The target is a lysozyme inhibitor LprI family protein from Desulfovibrio, possibly a single domain of it. The site combines a greasy helical surface, rich in methionine, leucine and isoleucine, with neighbouring glycine-containing loops. The binder is a 122-residue nanobody, and residues are numbered sequentially along each chain.

Target sequence: MNPPTGSQSTAPDADQDDFSPAQADSLFSPAYQACMDRAAGVTTDMQDCIAAELERLEKVIALKQVALAPVLGEERAKSLHEAVVAWESLRKNGSSAMYDPDGGTLSPLIASMWYLEQTARMAQWLNNLGENAE

Starting nanobody: EVQLQASGGGFVQPGGSLRLSCAASGSISSINVIGWFRQAPGKEREFVSAIFLNFSLFSYYADSVKGRFTISRDNSKNTVYLQMNSLRAEDTATYYCAPVTDDLTDANSPYWGQGTQVTVSS

This is the structural model for those sequences.
Amino acid sequence: MNPPTGSQSTAPDADQDDFSPAQADSLFSPAYQACMDRAAGVTTDMQDCIAAELERLEKVIALKQVALAPVLGEERAKSLHEAVVAWESLRKNGSSAMYDPDGGTLSPLIASMWYLEQTARMAQWLNNLGENAE
Amino acid sequence: EVQLQASGGGFVQPGGSLRLSCAASGSISSINVIGWFRQAPGKEREFVSAIFLNFSLFSYYADSVKGRFTISRDNSKNTVYLQMNSLRAEDTATYYCAPVTDDLTDANSPYWGQGTQVTVSS
């Protein structure tokens, strides 16, 4: 019978956390995760965390687009550009759709979180595309 | 209109565990945040934990329960859970789950429903 443990320092026994930093690090930076933990559910502080992570992710996206264009070749680079244009429209319009003016003080945060998540998924897709193109 | 119902309370000794369920009458896909709250006799209702649904994001815990309680959801069952470990007498209360539309630190919800009693006693 395995001894019960609540310690997270034991590597093979880390399943006690439902939202450990390890589960979120595929989309978001450790700095973002720490920022949101410090915000402790205070909406304005969470918005600041989102803004900082957006800035980071937008730099990643811009750099990956520049790096991928010559590797993909002309036809695929044009398709990537069109995808990025469509994605910009998607994240703006989808964020507006997530905002419920009657949805309480969390509604702007929910819209911002959706916007951030689409931005993180675009960065992830570009990273994966770069690995496959090489 | 989705109704949320808390269940799974009971009697447990100090150091014991219980798992509470928050079951929805329909799909919870339109609910962005579900929170657990508790109220002991003669005390104000207080925040316990909240989970953000439909995002690759996280949960929050009141300081008094961090490290002992875990909030989670079942992706297939329209249910949110509160796993309560290392229970203490101070955790004795009626526990409620509700949609959260305002700041998480405000225990303010129009839909409290029936609660479930948790009693931690020798």

All the structures and binding outcomes here come from computation, and none has been measured. Each variant is built on, and compared with, the best design so far, which I call the parent sequence. Mutations are always in the binder.

We begin with Asn32Tyr, Phe55Tyr and Asp102Arg. Asn32, in CDR1, touches the target's Ile110, and Phe55, in CDR2, rests on Ile110, Met113 and Trp114. The binder's Asp102, in CDR3, hydrogen-bonds to the target's Thr105 backbone. The way I see it, the trio is a predicted gain for binding, and it becomes the parent sequence. In a shifted pose, Tyr32 adds the target's Met98, and Tyr55 trades Ile110 for Glu117. Arg102 lies along the target's Gly103 and Gly104, bonds to the backbone of its Asp102, and pairs backbone to backbone with Thr105 and Leu106. Removing a negative charge near an acidic loop may help, though no single mutation can claim the credit.

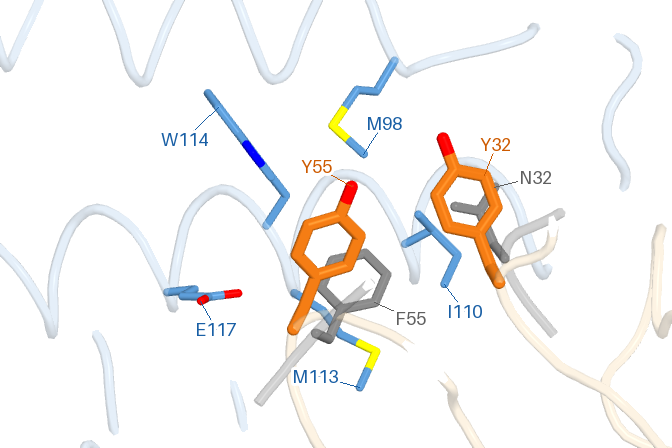
Phe55Tyr and Asn32Tyr near the target's Met98, Ile110, Met113 and Trp114, with old side chains gray, new ones orange and target residues blue. In every panel, a dashed line is a polar contact in that particular model; a bond that most other predictions lack is treated as absent in the text.

Asp103Glu lengthens a CDR3 residue that hydrogen-bonds to the target's Thr105, backbone included. It leaves the nanobody a stronger binder in the model and is carried forward. Glu103 keeps those bonds and also nestles against Thr105, probably thanks to its extra methylene. The pose adjusts, returning Tyr55 to the target's Ile110.

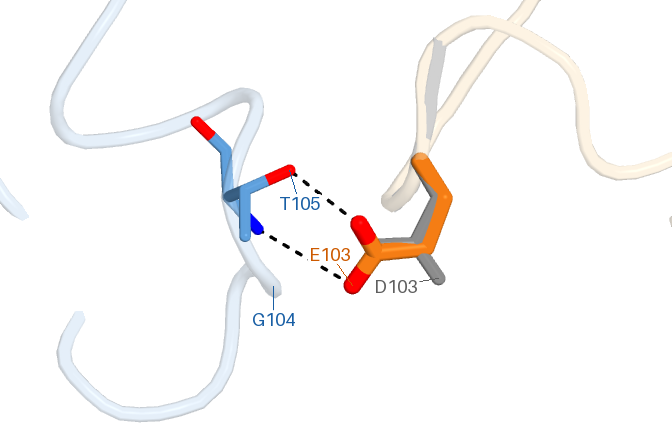
Asp103Glu beside the target's Gly104 and Thr105.

Next come Leu57Ser, Phe58Tyr and Arg102Asn. In CDR2, Leu57 grazes the target's Phe19 and Phe58 sits on Met36 and Met46, while Arg102 follows the target loop leading to Leu106. As far as predicted binding goes, the set is strongly detrimental. The nanobody docks differently, with Ser57 making no lasting contact, Tyr58 only brushing Gln33, and Asn102 bonding to Thr105 alone. Losing the arginine's hold on the loop is one possible cause.

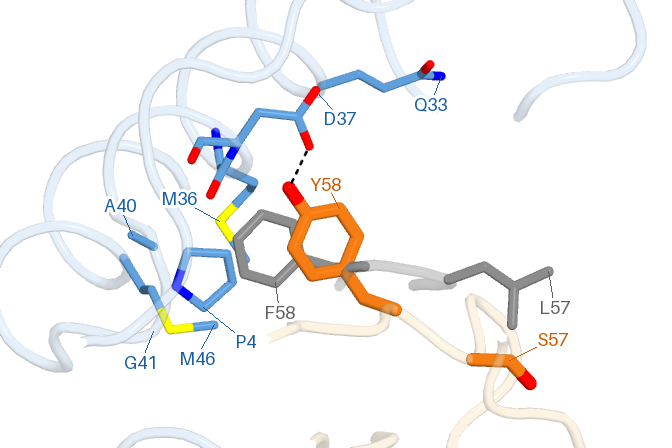
Phe58Tyr and Leu57Ser, with target residues including Gln33, Met36 and Met46.

Phe52Tyr adds a hydroxyl to a CDR2 ring surrounded by the target's Met46, Leu109, Ile110 and Met113. I read it as a large loss for predicted binding. No reliable pose emerges, perhaps because such an oily patch offers the hydroxyl neither room nor a partner.

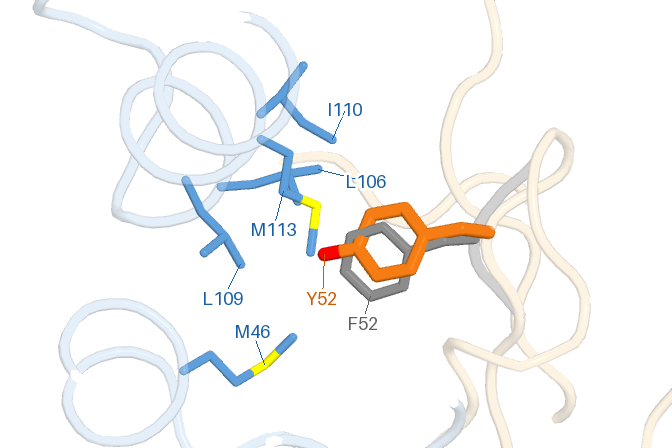
Phe52Tyr among the target's Met46, Leu106, Leu109, Ile110 and Met113.

Tyr55Ile comes with Leu57Thr. The tyrosine covers the target's Met98, Ile110, Met113 and Trp114, and the leucine skims Phe19. The pair leaves the nanobody a weaker binder by prediction. The pose moves, Thr57 bonds through its backbone to Glu117, and Ile55 misses Met113. A branched side chain may cover this surface less well than a ring, but the two effects are entangled.

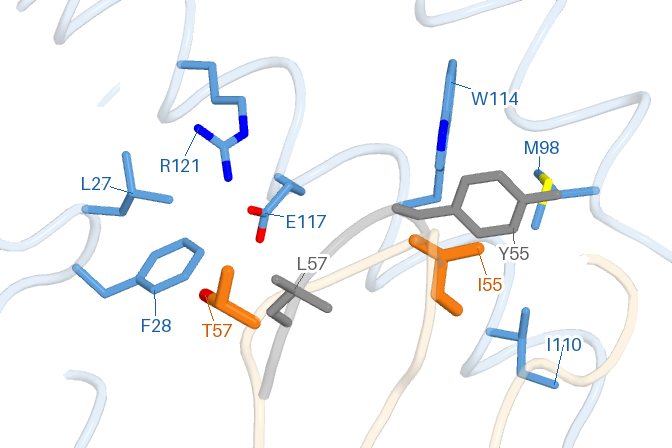
Tyr55Ile and Leu57Thr, with target residues including Met98, Ile110, Trp114 and Glu117.

Another variant combines Tyr32His, Leu57Ile and Phe58Tyr, replacing residues that meet the target's Ile110, Phe19 (faintly), and Met36 and Met46, respectively. For predicted binding it is about neutral, so the parent sequence stands. His32 keeps Ile110, and Ile57 finds no stable partner. Tyr58 retains both methionines and adds hydrogen bonds to the backbone of Met36, Ala40 and Gly41. Either these are worth little or the other mutations offset them.

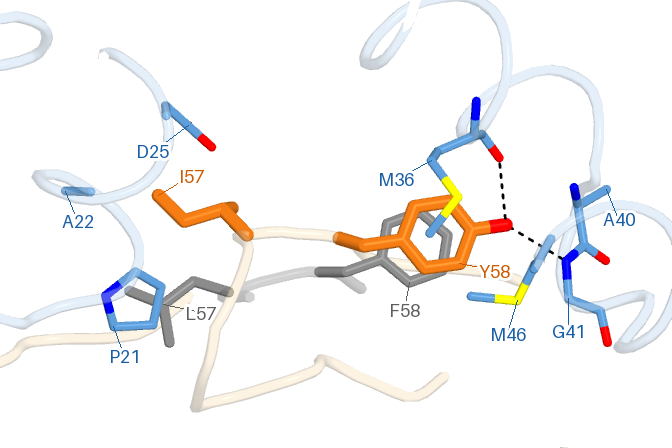
Phe58Tyr and Leu57Ile, with target residues including Pro21, Met36, Ala40, Gly41 and Met46.

Leu57Ser, now on its own, replaces the leucine that just reaches the target's Phe19. The way I see it, this is a computed gain for binding, and it joins the parent sequence. Ser57 holds no steady contact, but the pose shifts: the binder's Tyr32 reaches Met98, and Tyr55 leaves Met98, Ile110 and Met113 while picking up Leu27 and Phe28. The contacts offer no clear explanation, although a small polar residue may suit a mostly exposed position.

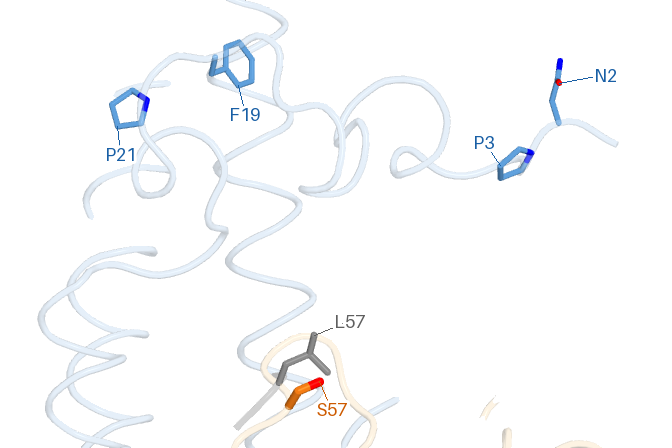
Leu57Ser with the target's Asn2, Pro3, Phe19 and Pro21.

Val33Leu enlarges a CDR1 residue resting on the target's Leu106. It leaves the nanobody a weaker binder in the prediction. Leu33 touches the same partner, while Tyr55 loses the target's Phe28 and Ser57 gains Pro21. Valine may already fill the available space.

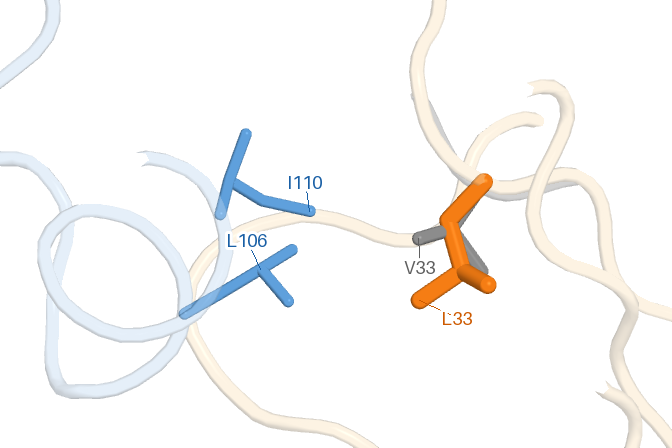
Val33Leu next to the target's Leu106 and Ile110.

Phe52Val and Phe58Ala shrink two aromatic residues. Phe52 contacts the target's Met46, Leu109, Ile110 and Met113, and Phe58 currently leans on the target's Tyr32 and Met36. As far as binding goes, the pair is predicted to be highly detrimental. The model settles on no convincing pose, plausibly because so much hydrophobic surface disappears at once.

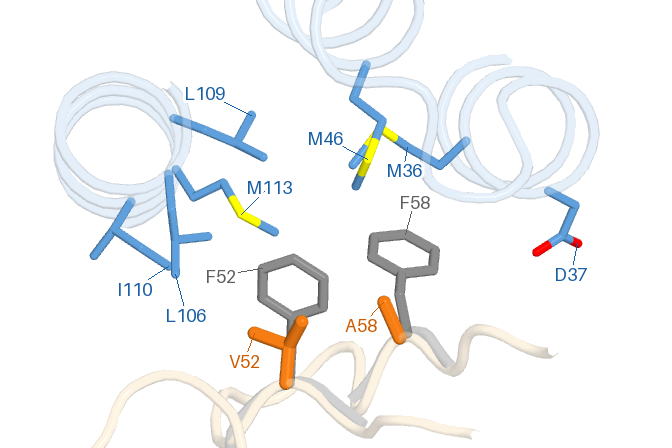
Phe52Val and Phe58Ala, with target residues including Met36, Met46, Ile110 and Met113.

Asn54Lys is paired with Phe58Tyr. Asn54, in CDR2, lightly touches the target's Met113 and Glu117, and Phe58 lies against the target's Tyr32 and Met36. I count this as a gain in modelled binding, and both mutations are kept. Tyr58 sits on Met36 and Met46 and hydrogen-bonds to the backbone of Met36, Ala40 and Gly41. Lys54 has no fixed partner, and the shifted pose brings Tyr55 back to Met98, Ile110 and Met113. The new bonds are a tempting explanation, but they also appeared in a neutral variant, and lysine's charge could help against this acidic target. Since Ser57 and Tyr58 are now both accepted, Arg102Asn looks the likelier source of trouble in their earlier combination.

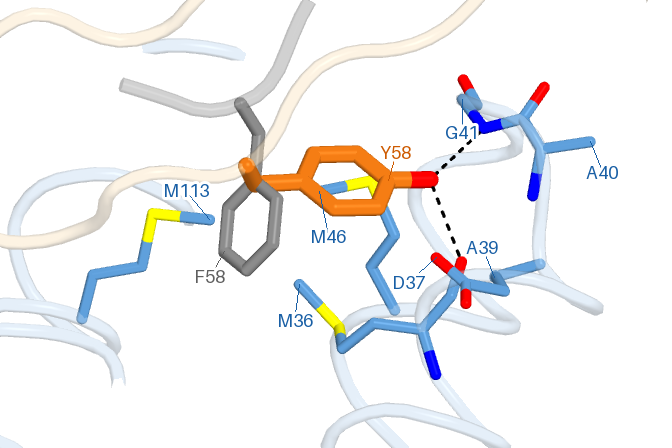
Phe58Tyr, with target residues including Met36, Ala40, Gly41 and Met46.

Phe52Arg puts a charge in place of the ring now touching the target's Met46, Leu106, Ile110 and Met113. It leaves the nanobody a far weaker predicted binder, with no dependable pose. Burying a charge is costly, and together with the tyrosine and valine results, this suggests the patch needs a large, wholly nonpolar side chain.

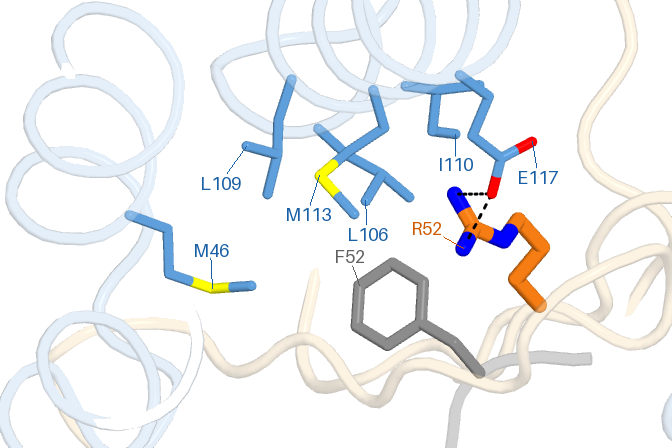
Phe52Arg, with target residues including Met46, Leu106, Ile110 and Met113.

Tyr55Leu swaps the ring spanning the target's Met98, Ile110, Met113 and Trp114 for an aliphatic side chain. For computed binding, it is detrimental. Leu55 keeps the other partners but loses Met98, so the shorter residue seems to cover too little of the surface.

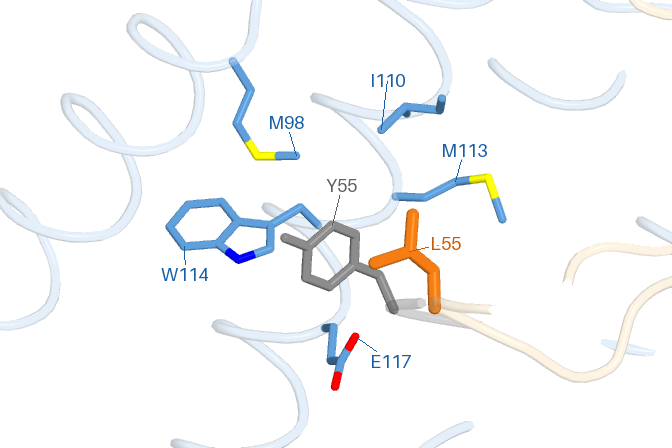
Tyr55Leu against the target's Met98, Ile110, Met113 and Trp114.

Tyr55Leu is then combined with Arg102Gly, replacing both that ring and the arginine lying along the target's Asp102, Gly103 and Gly104. The way I see it, this is a heavy predicted loss for binding. Leu55 meets only Ile110 and Trp114, and Gly102 keeps just the backbone pairing with Thr105 and Leu106. The drop exceeds that of Tyr55Leu alone, which implies that the arginine side chain matters, whether through contact, charge or loop shape.

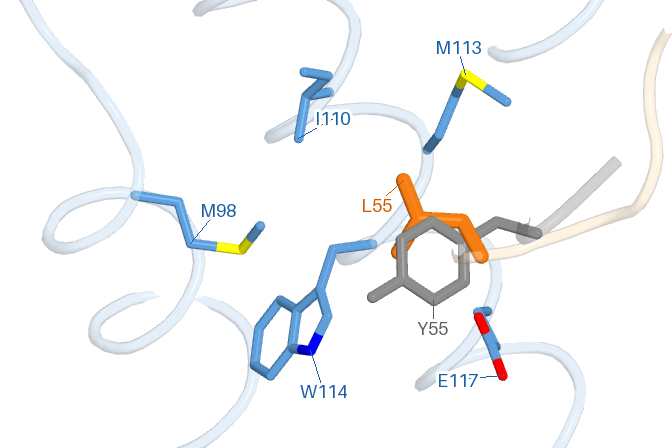
Tyr55Leu in the double mutant, with the target's Met98, Ile110, Met113 and Trp114.

Tyr55Phe and Thr101Gly remove the hydroxyl from the ring on the target's Met98, Ile110, Met113 and Trp114, and the side chain from a CDR3 residue grazing Gly103 and Leu106. They leave the nanobody a weaker binder in the model. Phe55 trades Met98 for Glu117, Gly101 only brushes Leu106, and the binder's Leu104 loses Met46. Shorter reach at 55 or a floppier CDR3 could be responsible.

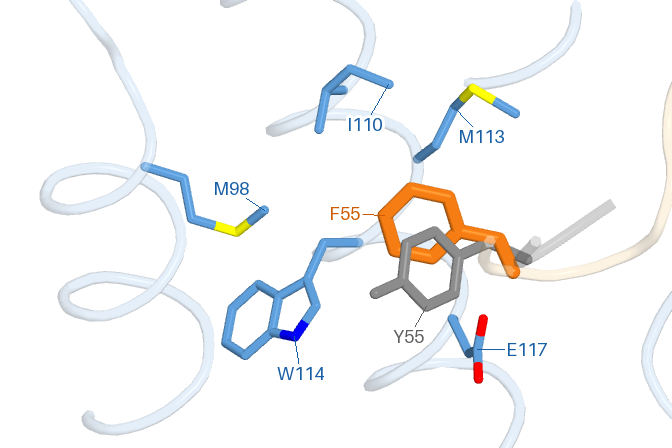
Tyr55Phe with the target's Met98, Ile110, Met113, Trp114 and Glu117.

Lys54Arg, Tyr55Arg and Ser57Asp all alter CDR2. Lys54 has no regular partner, Tyr55 occupies its hydrophobic patch, and Ser57 now touches the target's Pro21 and hydrogen-bonds to Asp25. Where predicted binding is concerned, the set is severely detrimental. No trustworthy pose is found. Arginine on a greasy surface and aspartate beside Asp25 are both plausible causes.

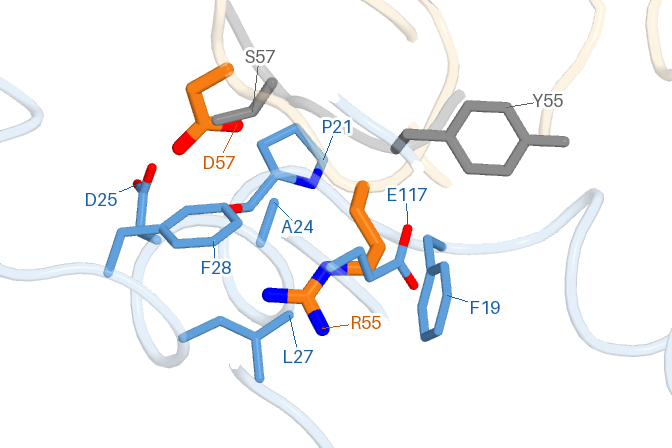
Tyr55Arg and Ser57Asp, with target residues including Pro21, Asp25, Phe28 and Glu117.

Tyr55Lys changes only the residue covering the target's Met98, Ile110, Met113 and Trp114. I see a large loss for modelled binding. The nanobody adopts a different pose, with the Lys55 backbone bonding to the target's Glu74. A flexible, charged chain appears to be a poor substitute for the ring on that nonpolar surface.

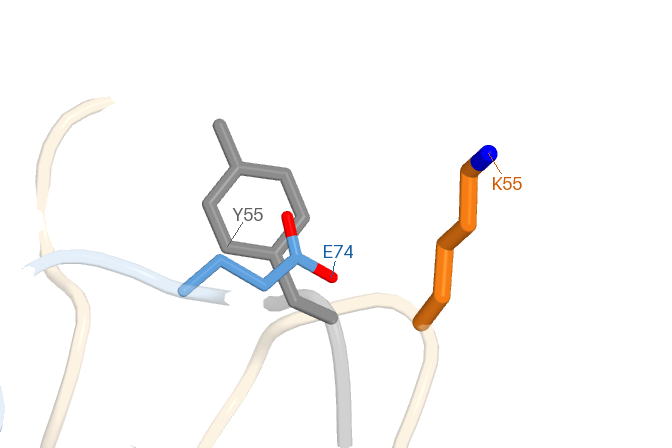
Tyr55Lys with the target's Glu74.

Ser56Phe enlarges a CDR2 residue that touches the target's Met113. It leaves the nanobody an about equally good binder by prediction and is not adopted. Phe56 reaches the target's Phe28, Tyr32, Gln33 and Met36, while Ser57 loses its bond to Asp25. The added packing and the lost contacts may cancel.

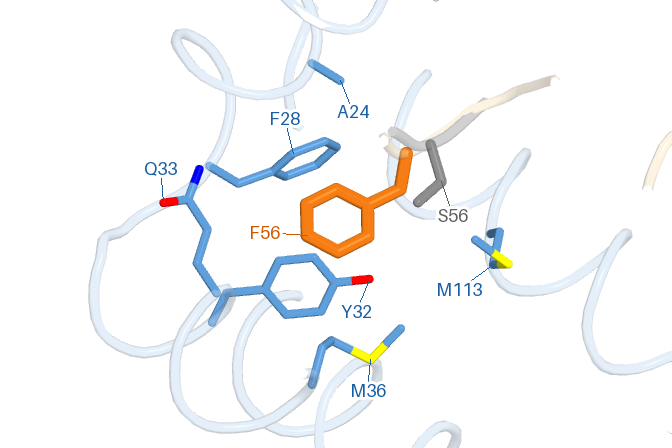
Ser56Phe, with target residues including Phe28, Tyr32, Gln33 and Met36.

Ser29Asp and Arg102Val change a CDR1 serine with no consistent contact and the arginine that tracks the target's loop from Asp102 to Leu106. As far as expected binding goes, they are very detrimental, and the pose becomes uncertain. Losing the arginine fits the other results at 102, though added negative charge at 29 may contribute.

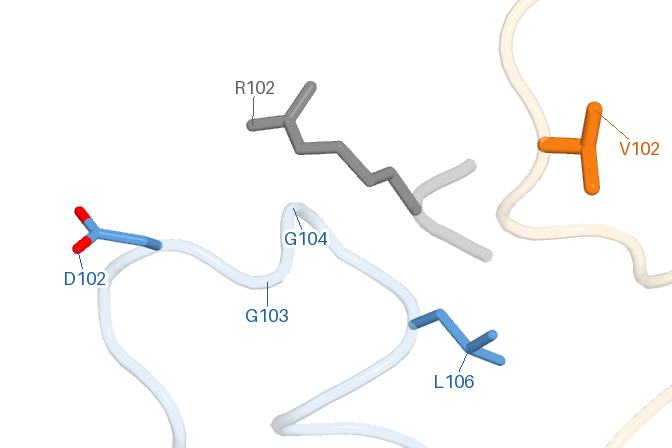
Arg102Val with the target's Asp102, Gly103, Gly104 and Leu106.

The best design overall carries Asn32Tyr, Asn54Lys, Phe55Tyr, Leu57Ser, Phe58Tyr, Asp102Arg and Asp103Glu. It is predicted to bind far better than the starting nanobody, with a confidently modelled interface.

Final nanobody: EVQLQASGGGFVQPGGSLRLSCAASGSISSIYVIGWFRQAPGKEREFVSAIFLKYSSYSYYADSVKGRFTISRDNSKNTVYLQMNSLRAEDTATYYCAPVTRELTDANSPYWGQGTQVTVSS

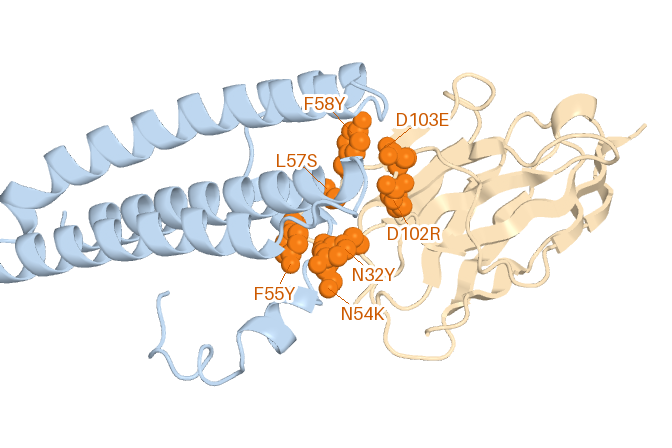
The final complex, with the target pale blue, the binder pale orange and side chains that differ from the start as orange spheres.

The predictions favor an aromatic CDR2 on this target's hydrophobic helices. Phenylalanine at 52 fits among the target's Met46, Leu106, Ile110 and Met113, and tyrosine at 55 spans Met98, Ile110, Met113 and Trp114. Tyrosine at 58 can rest on methionines while bonding to nearby backbone, although it was never tested alone. In CDR3, they favor arginine at 102 along the target's loop and glutamate at 103 against Thr105. Around the edges, they prefer valine to leucine at 33 and serine to leucine at 57, while 56 tolerates extra bulk. What they advise against is polarity or charge at 52, aliphatic or charged side chains at 55, and giving up the arginine at 102.